# Side-chain replacements in a nanobody against an Rrf2 family regulator

The surface this nanobody covers is a patchwork of helices and loops, rich in charged and polar side chains, on an Rrf2 family transcriptional regulator from Bacteroidota. Every structure and every shift in binding described here comes from computation, with nothing measured.

Target sequence: MFSKTFGYALRAATHVAIHGKDGKKVGLQELSQSLDIPHHFLGKIMQDLVRHGILDSIKGPSGGFYANNATDGTPVLDILKITDGSLIFSQCALGIKRCNAANPCPLHNDFAVCRDGMLQALSEKTIGMLAAQVESGDAYLAR

Starting nanobody: QVQLQESGGGLVQAGGSLRLSCAASGNISPLGSMGWYRQAPGKEREFVAAIAKGGLTAFADSVKGRFTISRDNAKNTVYLQMNSLKPEDTAVYYCASLAKGYWGQGTQVTVSS

Predicted complex (target, then binder):
Amino acid sequence: MFSKTFGYALRAATHVAIHGKDGKKVGLQELSQSLDIPHHFLGKIMQDLVRHGILDSIKGPSGGFYANNATDGTPVLDILKITDGSLIFSQCALGIKRCNAANPCPLHNDFAVCRDGMLQALSEKTIGMLAAQVESGDAYLAR
Amino acid sequence: QVQLQESGGGLVQAGGSLRLSCAASGNISPLGSMGWYRQAPGKEREFVAAIAKGGLTAFADSVKGRFTISRDNAKNTVYLQMNSLKPEDTAVYYCASLAKGYWGQGTQVTVSS
Repeated sequence: MFSKTFGYALRAATHVAIHGKDGKKVGLQELSQSLDIPHHFLGKIMQDLVRHGILDSIKGPSGGFYANNATDGTPVLDILKITDGSLIFSQCALGIKRCNAANPCPLHNDFAVCRDGMLQALSEKTIGMLAAQVESGDAYLAR
Repeated sequence: QVQLQESGGGLVQAGGSLRLSCAASGNISPLGSMGWYRQAPGKEREFVAAIAKGGLTAFADSVKGRFTISRDNAKNTVYLQMNSLKPEDTAVYYCASLAKGYWGQGTQVTVSS
């Protein structure tokens, strides 16, 4: 299915979309503590989100991460592509490496339909939409 | 094949309102999430607002509280209500389908002081 890294990245990006606005910045320690995510995983994740233009950062002791003009409109699927790469579009349900449309496993077609539906659903939501659900109390990023 | 057509742009005084429409046509199965983007001269295209098929919305901070977004799924049309317009809202406004990657040709909004 989806990696732990995807879950961490999405929760971190959404947290920054809420709290990293209006001149405010969110540091790695705050993210780790607020989201209960190991600090050493977050460094790499946040660098990847910045490199792909989803968030901005300022280095230094008073630095941190913050939302930019693209953040709220970023599809959730873009986060998944950054963390899990393009192989999620072709994964086999049985874990068979040579499984594809030309050499299908018994579940290939059924899994492809489900996978494509999930990927479409993730393309239909943005980080800003998730942030709005969290801010309204309809959803949560942490326990 | 889907085509998106924006309308409702024009010239308006600061503090005024405009309502943009985005009508989808062609072989449209139910459209998913739709968005509005804008591009001012000399600037990169930026996100304005989006609405999911189920009605969940998101807005850029610069327009939150002033703009609202709605959709009529029966008509395959999305609306952007722009209130309390400022000169910095001047741009070409584009409608887009988030999942499908379709874009309209844009409609000009000009806000004069």

Residues are numbered sequentially along each chain, without an antibody numbering scheme. At the start, the binder's CDR1 and CDR3 loops meet target E124, while CDR2 lies against target K125, G128, M129 and Q133. The binder's framework reaches target K21, N69, D72 and G73. Each variant is made from the running best and compared with it, and a replacement is carried forward only if it brings a predicted gain.

1. F59→P, in CDR2, gives a predicted loss. Binder F59 only grazes target D72, yet with proline the model finds no reliable placement for the nanobody. Proline restricts the backbone and lacks an amide hydrogen, so it may disturb the binder's own strand.

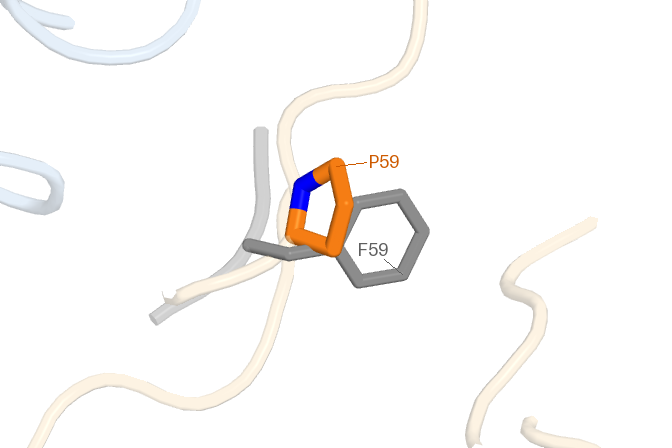
Close-up of F59→P, with the old side chain gray and the new one orange; target residues, otherwise blue, are too distant to appear. Dashes in these pictures mark polar contacts in a single prediction; the description keeps to bonds found in a majority of the models.

2. With A99→L, in CDR3, the nanobody is predicted to bind worse. The alanine rests against target E124, whereas the leucine variant has no dependable bound arrangement. A larger side chain may not fit here.

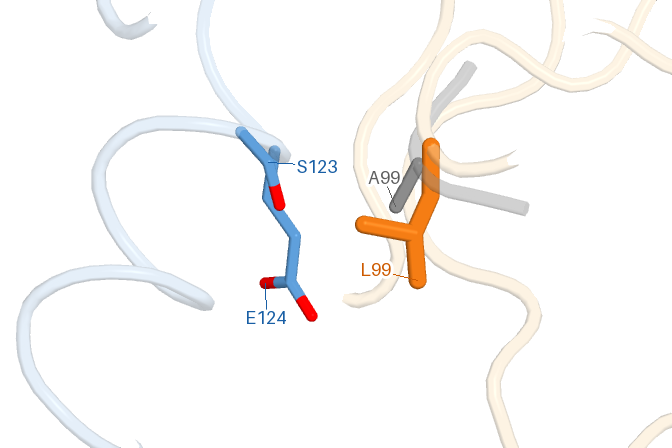
A99→L, shown with target S123 and E124.

3. I51→Y, in CDR2, makes binding less likely, by the model. The isoleucine brushes target M129, and the tyrosine complex is too uncertain to interpret. This position usually faces into a nanobody's core, where a bulky ring could distort the loop.

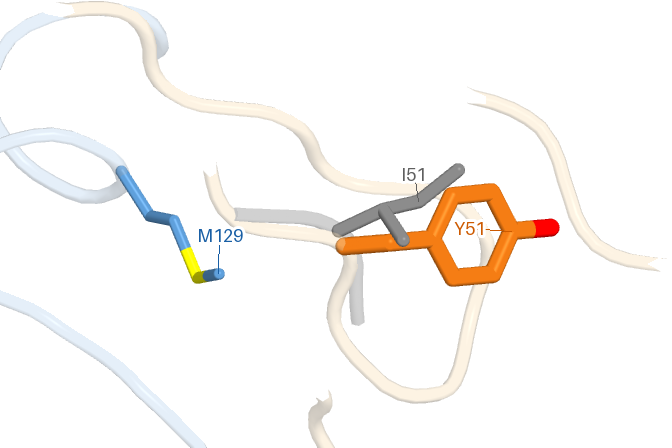
I51→Y beside target M129.

4. L56→T, in CDR2, leaves predicted binding about the same, so leucine stays. Leucine lies against target K125, M129 and Q133, while the shorter threonine retains only M129. The contacts with K125 and Q133 may therefore add little at this position.

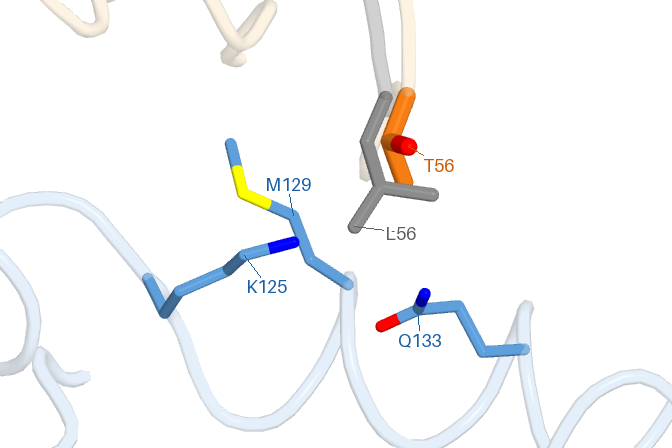
L56→T with target K125, M129 and Q133.

5. G32→A, in CDR1, is predicted to bind worse. The glycine makes glancing contact with target E124, and the alanine variant cannot be placed with confidence. There may be no room for a methyl group, or the loop may need a backbone shape that favors glycine.

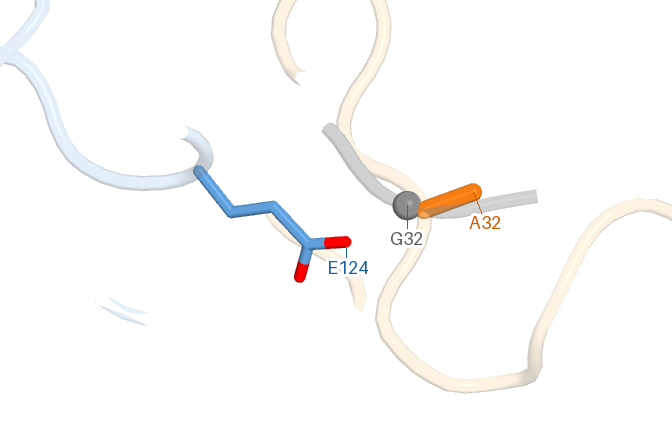
G32→A next to target E124.

6. G54→D, in CDR2, brings a predicted gain and becomes the running best. Glycine has no persistent contact with the target, but aspartate forms a salt bridge with target K125. Pairing a carboxylate with this positively charged loop residue plausibly explains the improvement.

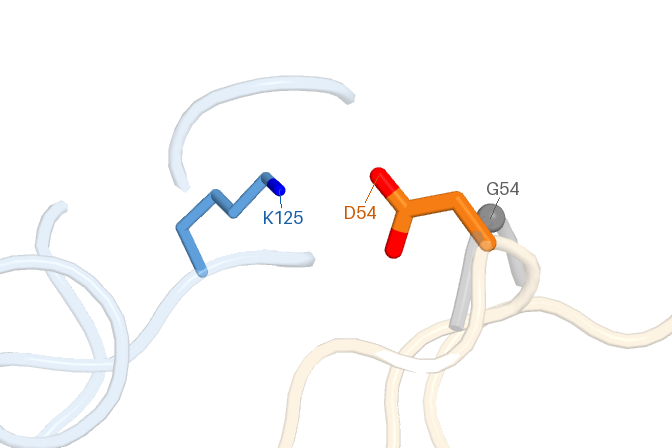
G54→D and target K125.

7. A52→D, in CDR2, makes no appreciable difference to predicted binding and is set aside. Like alanine, the aspartate sits against target M129. It also forms a salt bridge with target K125, but binder D54 loses its own, so the new charge appears to take over an existing interaction.

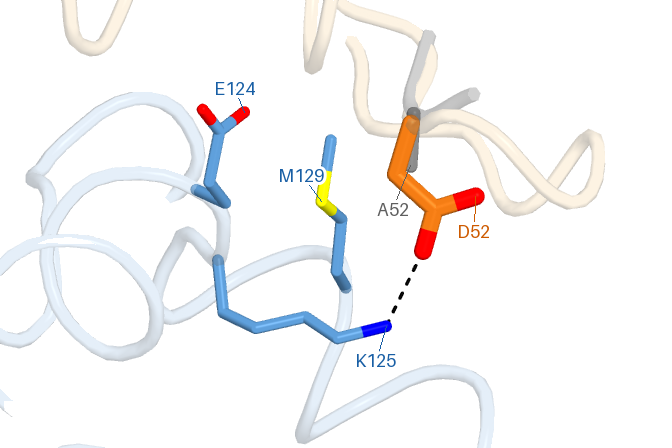
A52→D among target E124, K125 and M129.

8. A predicted loss follows A50→G, in CDR2. Either residue only skims target M129, and the differences lie elsewhere. Binder S33 loses its hydrogen bonds to target E124, and binder E46 trades its hydrogen bond to target N69 for packing. New contacts, from the binder's F47 backbone to N69 and from its K53 to E124, apparently do not compensate. The alanine methyl may help hold the binding face in shape.

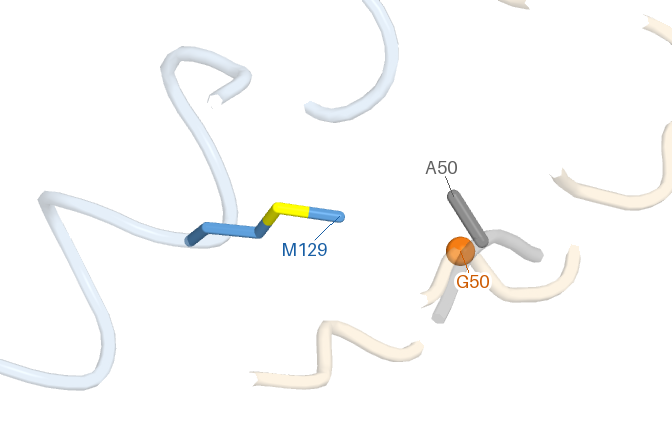
A50→G near target M129.

9. The A99→Q variant is less likely to bind, by the model. Alanine's snug contact with target E124 gives way to faint contacts with target Q120, S123 and E124, and binder S33 loses its hydrogen bonds to E124. The longer side chain seems to unsettle neighboring CDR1.

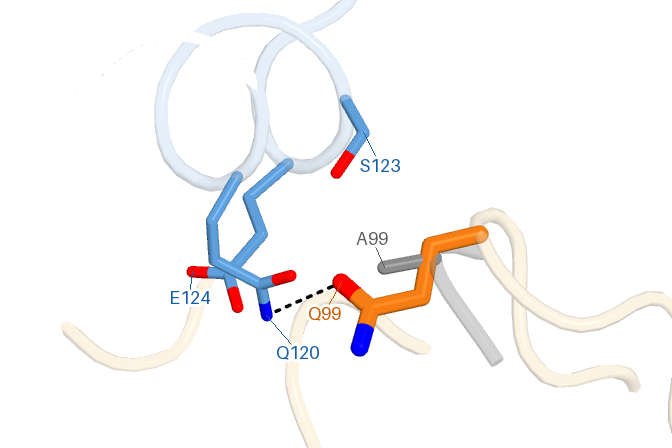
A99→Q with target Q120, S123 and E124.

10. A99→V is predicted to bind worse. Valine preserves the packing against target E124, but the hydrogen bonds from binder S33 to that residue disappear, and binder D61 comes near the similarly charged target D22. Even modest added bulk may alter how the nanobody sits.

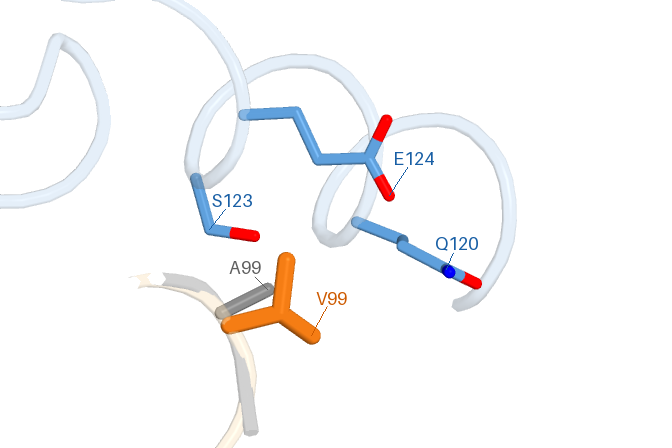
A99→V alongside target Q120, S123 and E124.

11. K100→R, in CDR3, yields a predicted loss. Lysine lightly touches target Q120, whereas arginine finds no lasting partner, and binder E46 loses its hydrogen bond to target N69. The local contacts do not explain that distant change.

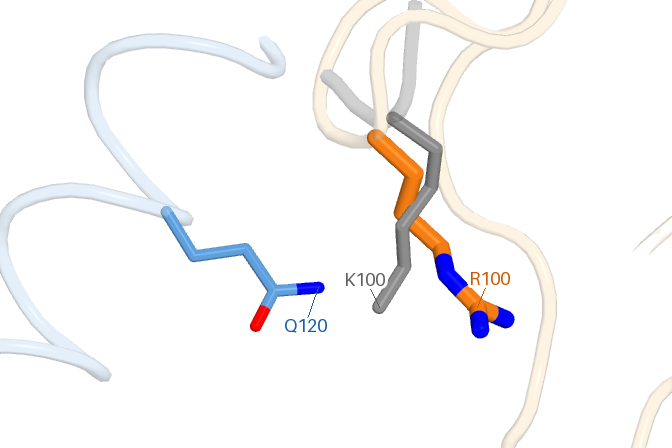
K100→R and target Q120.

12. P30→S, in CDR1, is predicted to bind better and joins G54→D in the running best. Proline has no stable target contact, and serine just reaches target Q120. So light a touch hardly accounts for the result; releasing proline's backbone constraint may let the loop settle more favorably.

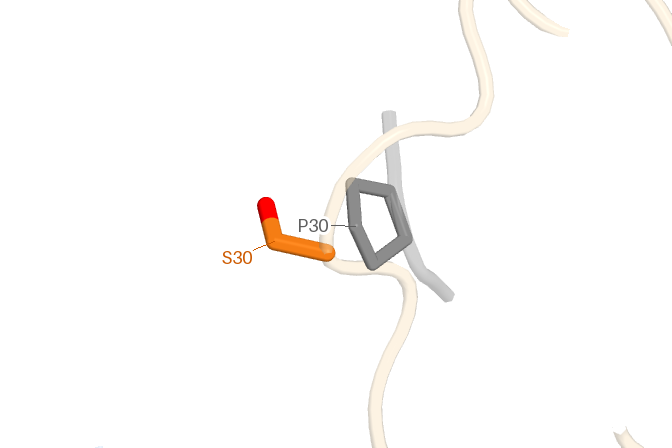
P30→S, with no target residue near enough to draw.

13. L98→Y, in CDR3, produces a large predicted loss. Leucine grazes target S123 and T126, while tyrosine presses against target P75 and T126. Meanwhile, binder D61 and S62 lose the hydrogen bonds they make to target N69 in the running best, and D61 approaches the negative target D22. The ring may gain its local packing at the framework's expense.

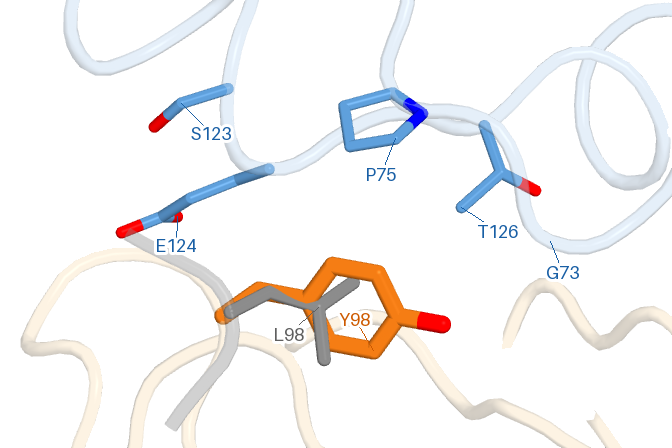
L98→Y amid target G73, P75, S123, E124 and T126.

14. With A99→N, the model finds binding less likely. In place of alanine's packing on target E124, asparagine hydrogen-bonds to it and leans on target S123. Binder D61 gains packing against target K21, but it and binder S62 lose their hydrogen bonds to target N69. A new hydrogen bond apparently need not repay disruption elsewhere.

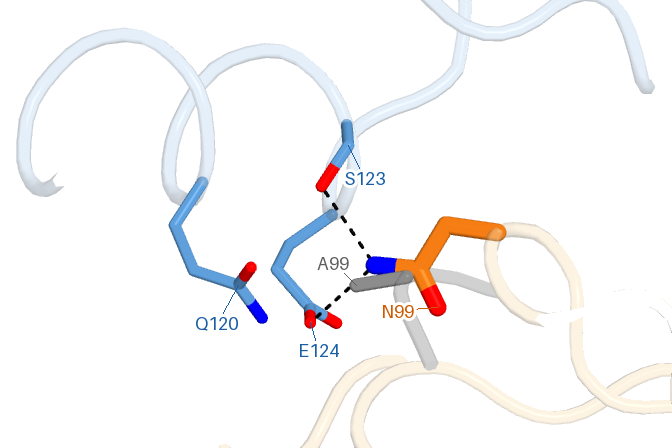
A99→N beside target Q120, S123 and E124.

15. A50→W is predicted to bind far worse. Alanine is only marginally in contact with target M129, and no trustworthy complex emerges with tryptophan. Since glycine also fares poorly, this position probably has room for a small side chain and benefits from having one.

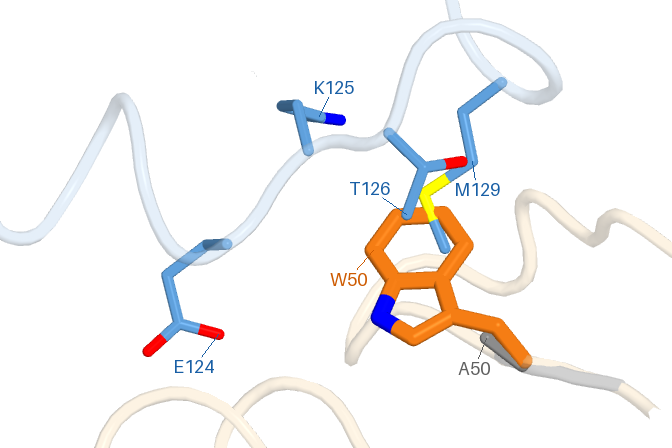
A50→W laid onto the earlier design's pose, with target E124, K125, T126 and M129.

16. L98→P gives a predicted gain and is carried into the running best. Leucine's light contacts with target S123 and T126 give way to proline packing against target P75, and the nanobody shifts. Binder S33 gains a backbone-to-backbone hydrogen bond with target S123, and binder Y37 bonds to the backbone of target G73. In exchange, S33 loses its bond to the target's E124 backbone, and binder E46 and D61 lose hydrogen bonds to target N69, though E46 now packs there. Tyrosine also reaches P75, so the benefit probably comes from the seating that a compact, rigid residue allows.

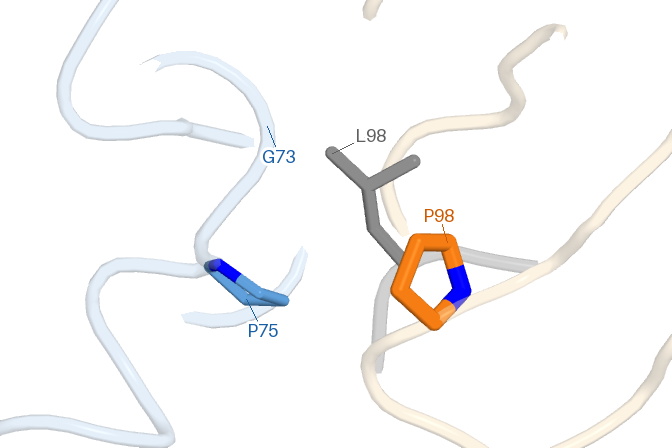
L98→P with target G73 and P75, the old binder laid onto the new pose.

17. S33→A, in CDR1, leaves predicted binding essentially unchanged and is not kept. Both residues rest against target E124 and share a backbone hydrogen bond with target S123, and the variant adds a hydrogen bond from binder K100 to target Q120. In this arrangement the serine hydroxyl appears dispensable.

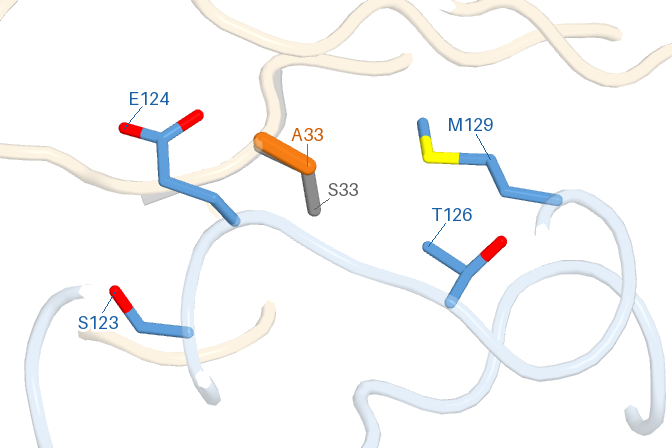
S33→A with target S123, E124, T126 and M129.

The best design overall carries P30→S + G54→D + L98→P. It is predicted to bind far better than the start, and its interface is modelled with confidence.

Final sequence: QVQLQESGGGLVQAGGSLRLSCAASGNISSLGSMGWYRQAPGKEREFVAAIAKDGLTAFADSVKGRFTISRDNAKNTVYLQMNSLKPEDTAVYYCASPAKGYWGQGTQVTVSS

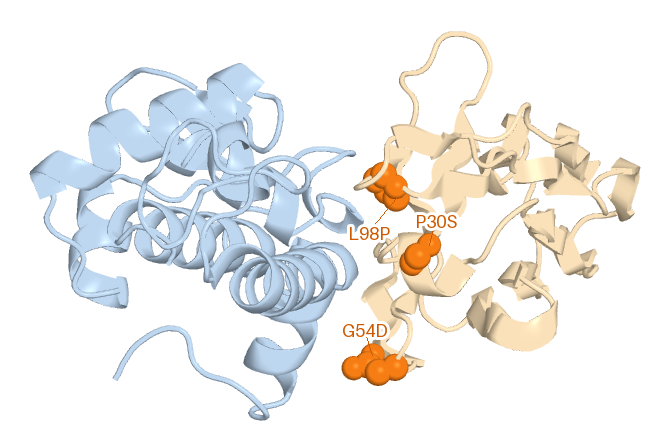
The whole final complex, with the target pale blue, the binder pale orange and the side chains that differ from the start as orange spheres.

Against this target, the predictions favor a CDR2 that offers an aspartate at binder position 54 to target K125, while binder A52, L56 and A58 cover target M129. Threonine is tolerated at 56, and a further acid at 52 adds nothing evident. In CDR3 they favor compact residues, with binder P98 and A99 against target P75 and A99 also meeting target S123.

Much of the modelled hydrogen bonding uses the binder's backbone, which links S29 to target Q120, S33 to target S123 and K53 to target E124. Loop shape therefore seems important, with serine preferred to proline at binder position 30, glycine preferred to alanine at 32, and either serine or alanine serving at 33. The framework contributes too: binder Y37, E46 and F47 engage the target's N69 to G73 stretch, and binder D61 pairs with target K21.

The predictions argue against enlarging binder A99, shrinking A50 or making it bulky, and placing tyrosine at 51 or 98, proline at 59 or arginine at 100. They favor judging each new contact together with what it displaces across the rest of the interface.